The starting design is a 66-residue helical minibinder directed at a fascin domain-containing protein from Pseudomonadota; the target sequence may be just one domain of that protein.

Target: MSSSGYIAIALQADDGLYLSRINRGSENPIEAAKKEIDVFSKFRVVTVGPQQIALLADNGLYLSRINRGATNPIEAAKQNVDVFCLFTVSNVGPNKITLRADNGLYLSRINRGSINPIEAAKERPDVFCEFAVTTFFE

Starting design: MTPEQIRVMEGSEEYRKFMKKIKAIAFAFIVSGNKTEEGMRRYVRKLKRRVRRFARWFKAKHFPGQ

All structures here are predicted, and every effect on binding is a computational judgment of the modelled interface, not a measurement.

The binder lays its second and third helices against a largely hydrophobic patch of target strands and neighbouring loops. From helix 2, Ile22 rests on target Phe137, Ile30 on target Ile7 and Val31 on target Val89, while Phe27 lies against target Asn91, Asn95, Ile97 and Val133. In the following loop, the backbone of Lys35 hydrogen-bonds to target Thr47. From helix 3, Met40, Arg41 and Val44 cover the target's Gly5 to Ile7 stretch, and Leu47 and Lys48 meet target Phe137, with the lysine also reaching target Glu138.

## Variant 1: positions 26 and 47

Ala26Gln + Leu47Glu is predicted to bind worse than the starting design. Binder Ala26 originally grazes target Ile7 and Thr135, and Leu47 sits on target Phe137. The variant cannot be placed reliably, so its contacts are unknown. Polar side chains plausibly suit this hydrophobic surface poorly, but either mutation could be responsible.

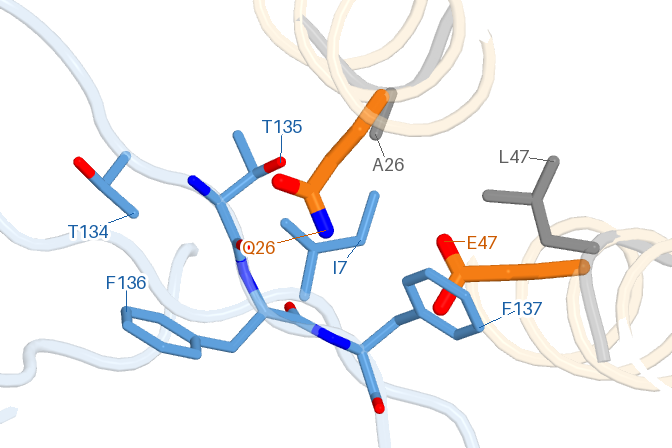
Ala26Gln + Leu47Glu laid onto the earlier pose, with old side chains in gray, new ones in orange and target residues, including Ile7, Thr135 and Phe137, in blue. In every panel, a dashed line is a polar contact in that particular model; the text follows the consensus of the predictions, so the two can differ.

## Variant 2: position 27

Phe27Glu gives a predicted loss. The aromatic ring that covers target Ile97, Val133 and two asparagines gives way to a carboxylate, and no dependable binding pose emerges. A likely reason is that glutamate offers less packing surface and is costly to remove from water.

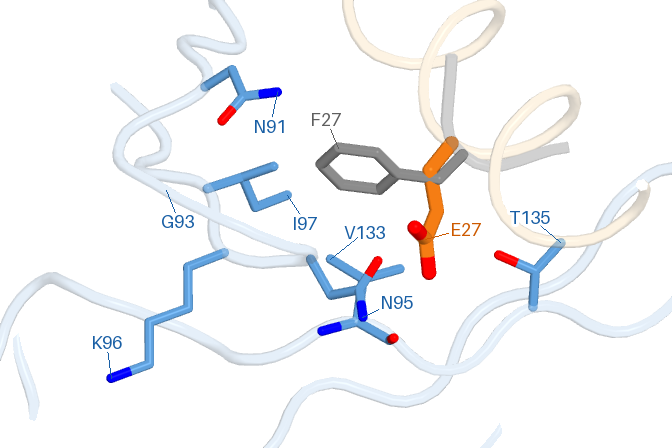
Phe27Glu beside target Asn91, Asn95, Ile97 and Val133.

## Variant 3: positions 41 and 48

Arg41Tyr + Lys48Arg leaves predicted binding about the same. Binder Arg41 lies on target Gly5, whereas the tyrosine only brushes target Met1. Arg48 still touches target Glu138 but lacks the lysine's hydrogen bond to that residue's backbone and its contact with target Phe137. Binder Val31 also leaves target Val89. These contacts appear dispensable here, and the starting sequence remains the working design.

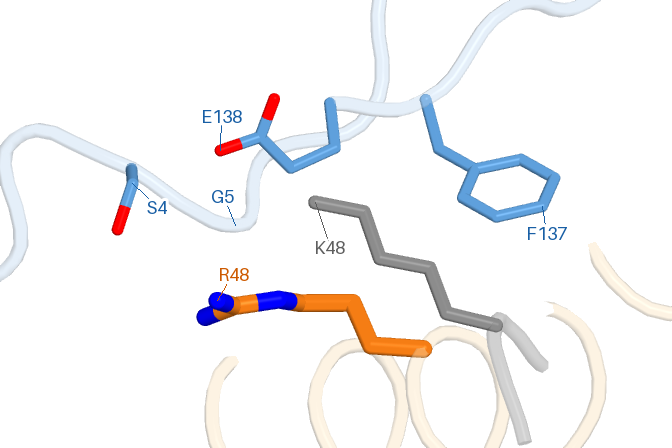
Lys48Arg near target Ser4, Gly5, Phe137 and Glu138.

## Variant 4: positions 22 and 44

Ile22Leu + Val44Leu is predicted to bind worse. In the working design, Ile22 meets target Phe137 and Val44 fits against target Gly5, Tyr6 and Ile7; the variant has no trustworthy pose to compare. Both replacements are hydrophobic, which suggests that size or branching matters at one or both sites.

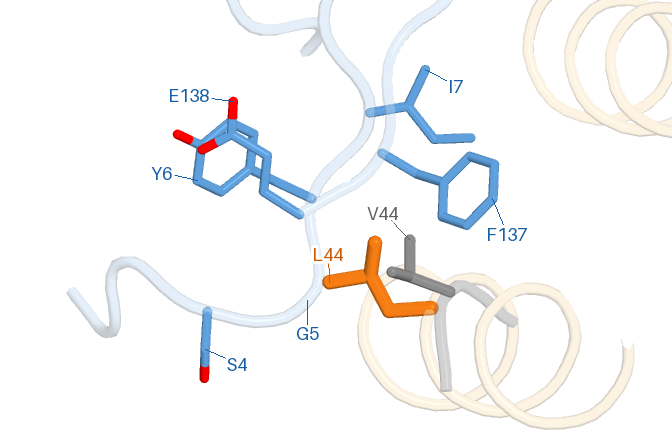
Val44Leu laid onto the earlier pose, near target Gly5, Tyr6, Ile7 and Phe137.

## Variant 5: positions 27 and 36

With Phe27Glu + Thr36Leu, the result is a predicted loss. Binder Thr36, in the loop, only skims target Thr47, and the variant's placement is too uncertain to show what leucine does there. It does not rescue Phe27Glu, which is already unfavorable alone.

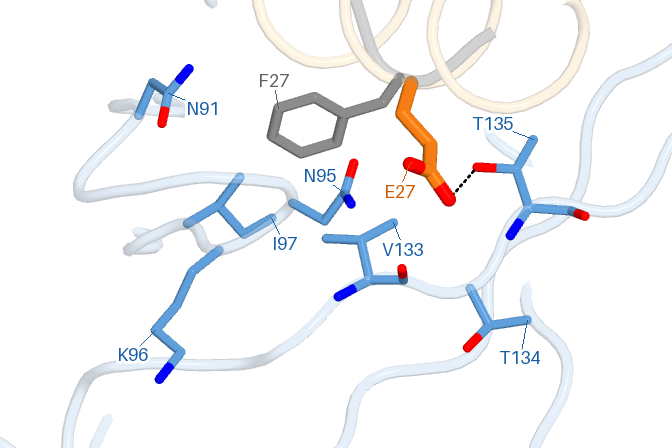
Phe27Glu with target Asn91, Asn95, Ile97, Val133 and Thr135.

## Variant 6: position 32

Ser32Thr is neutral for predicted binding and is not kept. The loop serine makes only glancing contact with target Gln51, and threonine finds no consistent partner, so its extra methyl group probably has nothing to engage.

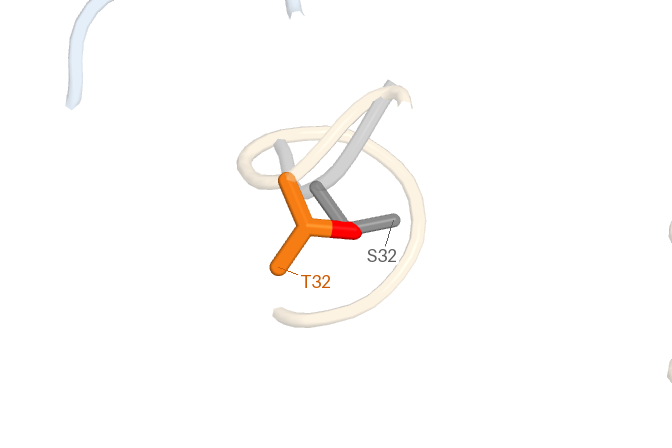
Ser32Thr, with no target residue close enough to be drawn.

## Variant 7: positions 30 and 37

Ile30Tyr + Glu37Leu is predicted to bind about as well as the working design. The pose, however, is different. Binder Ile30 rests on target Ile7, whereas Tyr30 lies against target Gln51, Val89, Ser90 and Asn91, hydrogen-bonding to Gln51 and the backbones of Val89 and Asn91. Binder position 37 has no lasting contact in either form. The new arrangement seems to trade one set of interactions for a comparable one, and neither mutation is carried forward.

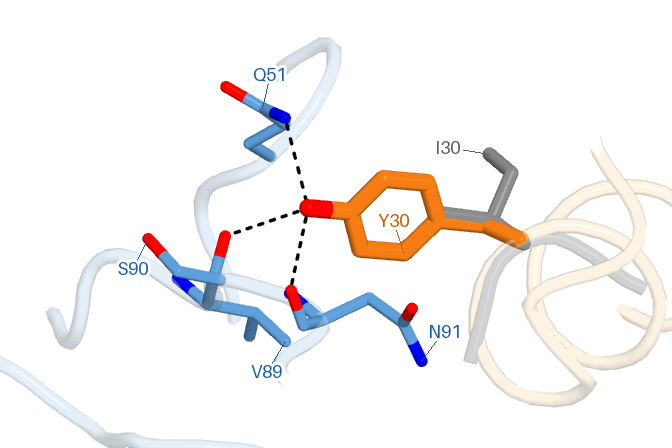
Ile30Tyr with the old binder laid onto the new pose, beside target Gln51, Val89, Ser90 and Asn91.

## Variant 8: position 31

Val31Met produces a large predicted gain. Valine touches only target Val89, while methionine keeps that contact, adds target Gln51 and forms a main-chain hydrogen bond with its backbone. The longer, flexible side chain may let the end of helix 2 settle more favorably. Elsewhere, binder Met19 gains target Phe137, Ile30 gains target Val45, and the Asn34 backbone bonds to target Thr47, although Phe27 leaves target Asn91 and Asn95, and Val44 leaves target Ile7. This variant becomes the working design.

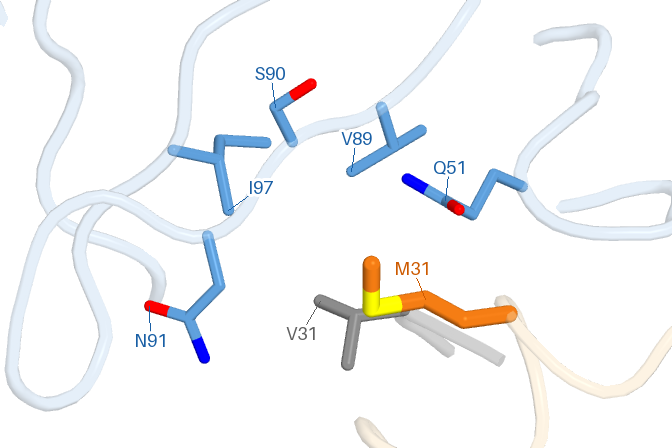
Val31Met beside target Gln51, Val89, Asn91 and Ile97.

## Variant 9: positions 46 and 48

Lys46Asp + Lys48Arg is predicted to bind far worse. Arg48 keeps the lysine's contacts with target Phe137 and Glu138 but lacks its hydrogen bond to target Ser4. Binder Asn34 loses its bonds to target Thr47, Met31 exchanges target Gln51 for Ser90, and Phe27 regains target Asn95. Binder position 46 has no stable target contact before or after. Since Lys48Arg is tolerated in variant 3, aspartate may act indirectly, by reversing a charge or weakening the helix, but the pair does not isolate it.

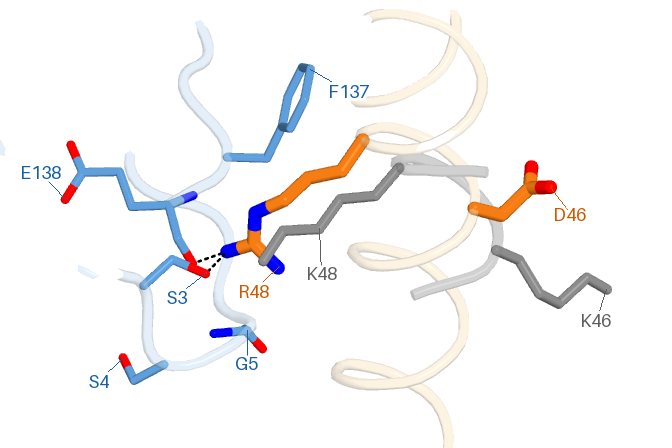
Lys46Asp + Lys48Arg with target Ser4, Gly5, Phe137 and Glu138.

## Variant 10: positions 35 and 37

Lys35Leu + Glu37Arg brings a large predicted gain. Binder Lys35 by now only grazes target Thr47 and Val48, whereas Leu35 rests on target Val89 and bonds backbone to backbone with target Pro50. Arg37 lies on target Thr47, where glutamate has no regular contact. Leucine plausibly suits the nonpolar valine, and arginine has the length to reach the strand, but their contributions cannot be separated.

The pose also shifts. Binder Ala26 gains target Ile7, and Lys23 moves its packing from target Thr135 to Phe136 while its backbone bonds to that threonine. Met19 leaves target Phe137, and Phe27 leaves target Ile97. Both mutations join Val31Met in the working design.

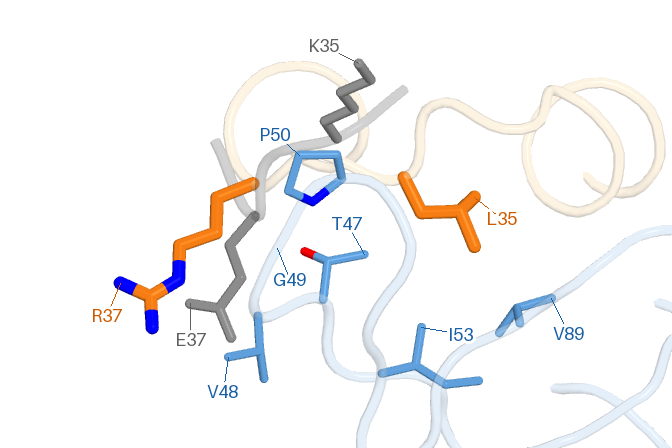
Lys35Leu + Glu37Arg with the old binder laid onto the new pose, near target Thr47, Val48, Pro50 and Val89.

## Variant 11: positions 23 and 37

Lys23Arg + Arg37Glu causes a large predicted loss. The restored glutamate gives up the contact with target Thr47, and Arg23 sits on target Thr135 instead of Phe136, bonding to the threonine's backbone. As the pose shifts, binder Met19 and Phe27 recover older contacts and Ala26 leaves target Ile7. This partial reversal suggests that Arg37 supports the newer pose, though Lys23Arg may share the blame.

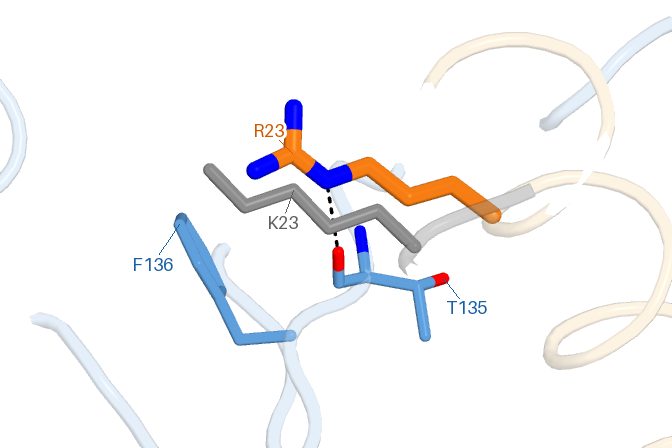
Lys23Arg beside target Thr135 and Phe136.

## Variant 12: positions 29 and 47

Phe29Val + Leu47Arg is predicted to bind far worse. In the working design, Phe29 covers target Thr47 and Leu47 touches target Ile7 and Phe137; the variant yields no reliable pose. Shrinking the first side chain and placing a charge at the second could each undermine the packing.

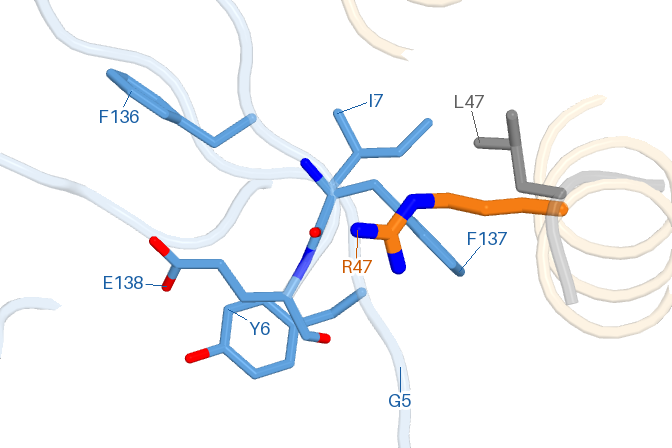
Leu47Arg laid onto the earlier pose, near target Tyr6, Ile7 and Phe137.

## Variant 13: positions 47 and 52

For Leu47Glu + Arg52Lys, the predicted loss is large, and the binding geometry is unresolved. Binder Arg52 scarcely reaches target Met1, and lysine preserves its charge. The likelier cause is therefore the carboxylate replacing leucine beside target Ile7 and Phe137.

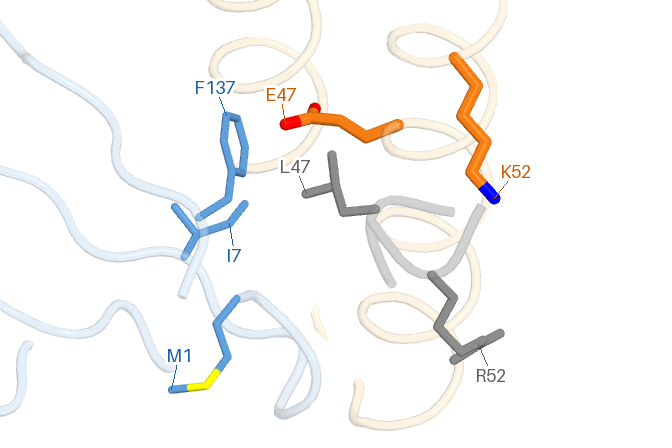
Leu47Glu + Arg52Lys with target Met1, Ile7 and Phe137.

## Variant 14: positions 29 and 47

Phe29Met + Leu47Lys is predicted to bind far worse. No credible pose shows what replaces the contacts with target Thr47, Ile7 and Phe137. Every variant with a charge of either sign at binder position 47 fares poorly, which points to a need for a nonpolar side chain, although each carries a second mutation.

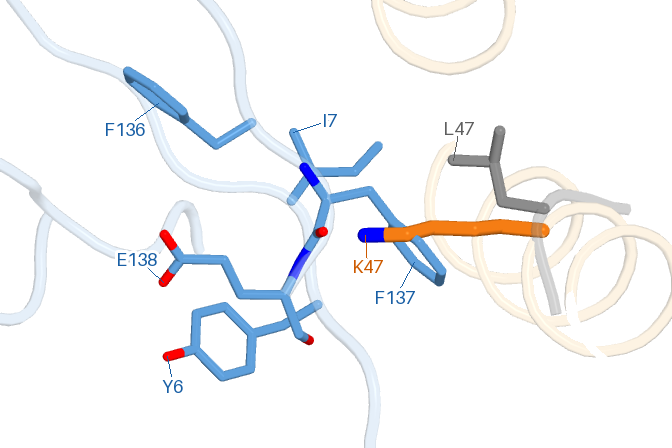
Leu47Lys laid onto the earlier pose, near target Ile7, Phe136 and Phe137.

## Variant 15: positions 23 and 27

Lys23Asn + Phe27His is predicted to bind better. Asn23 stays on target Phe136 and bonds to the backbone of target Phe137, in place of the earlier bond to target Thr135. His27 keeps the phenylalanine's packing against target Asn95, Val133 and Thr135, and its side chain hydrogen-bonds to Asn95 and Thr135. Unlike glutamate, histidine retains a flat ring while adding polar atoms, which may suit this mixed surface.

Binder Val44 regains target Ile7 as Leu47 leaves it, while Phe29 loses target Thr47 and Ile30 loses target Thr135. The credit belongs to the pair, and both enter the working design.

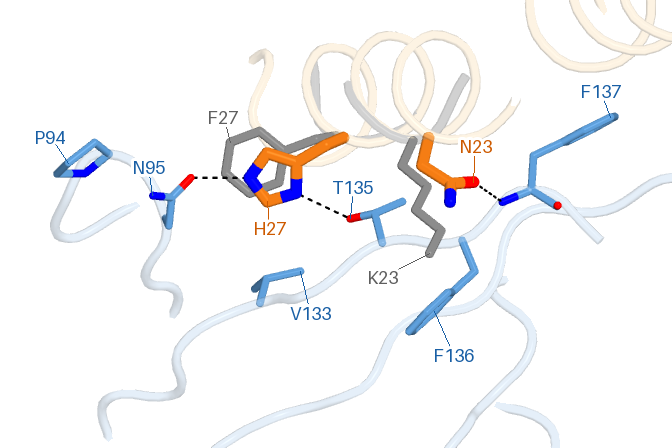
Lys23Asn + Phe27His beside target Asn95, Val133, Thr135, Phe136 and Phe137.

## Variant 16: positions 23 and 31

Asn23Gln + Met31Tyr results in a predicted loss. Glutamine, one methylene longer, still touches target Phe136 but misses the bond to the target Phe137 backbone. Binder Met31 now lies against target Asn95, Lys96, Ile97 and Val133; tyrosine keeps these, adds packing with target Asn91 and bonds to the backbones of target Asn95 and Lys96. The lost bond or tyrosine's bulk may outweigh these additions, but the contacts do not settle the cause.

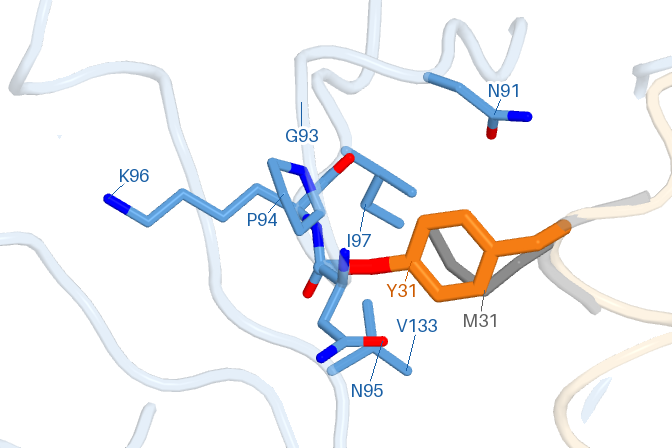
Met31Tyr among target Asn91, Asn95, Lys96, Ile97 and Val133.

## The best design and what the target favors

Variant 15 is the best design overall, carrying Lys23Asn + Phe27His + Val31Met + Lys35Leu + Glu37Arg. It is predicted to bind far better than the start, and its interface is modelled with confidence.

Final design: MTPEQIRVMEGSEEYRKFMKKINAIAHAFIMSGNLTREGMRRYVRKLKRRVRRFARWFKAKHFPGQ

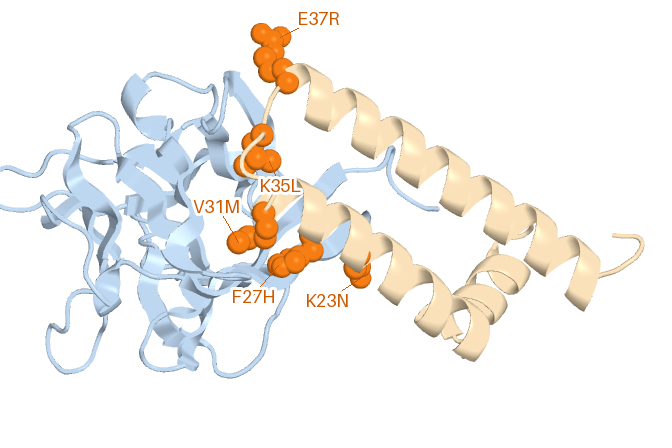
The final complex, with the target in pale blue, the binder in pale orange and side chains that differ from the start as orange spheres.

The predictions favor a hydrophobic core, with binder Ile22, Ala26, Ile30, Met40, Val44, Leu47 and Val51 covering target Ile7, Ile9, Val45 and Phe137. Beside it, they favor a long, flexible nonpolar side chain at binder position 31, where methionine is the only mutation to give a predicted gain alone and ends up against target Ile97 and Val133.

At the edges, the support comes from pairs. One combines an aliphatic Leu35 on target Val89 with a long Arg37 along target Thr47 and Val48. The other combines a short amide, Asn23, at the target Phe137 backbone with a polar ring, His27, bonding to target Asn95 and Thr135.

The predictions argue against glutamate at binder position 27 and, by inference from paired mutations, any charge at 47. More tentatively, they discourage returning to glutamate at 37 or introducing aspartate at 46. Even conservative swaps in the core warrant care, and extra hydrogen bonds do not by themselves ensure better predicted binding.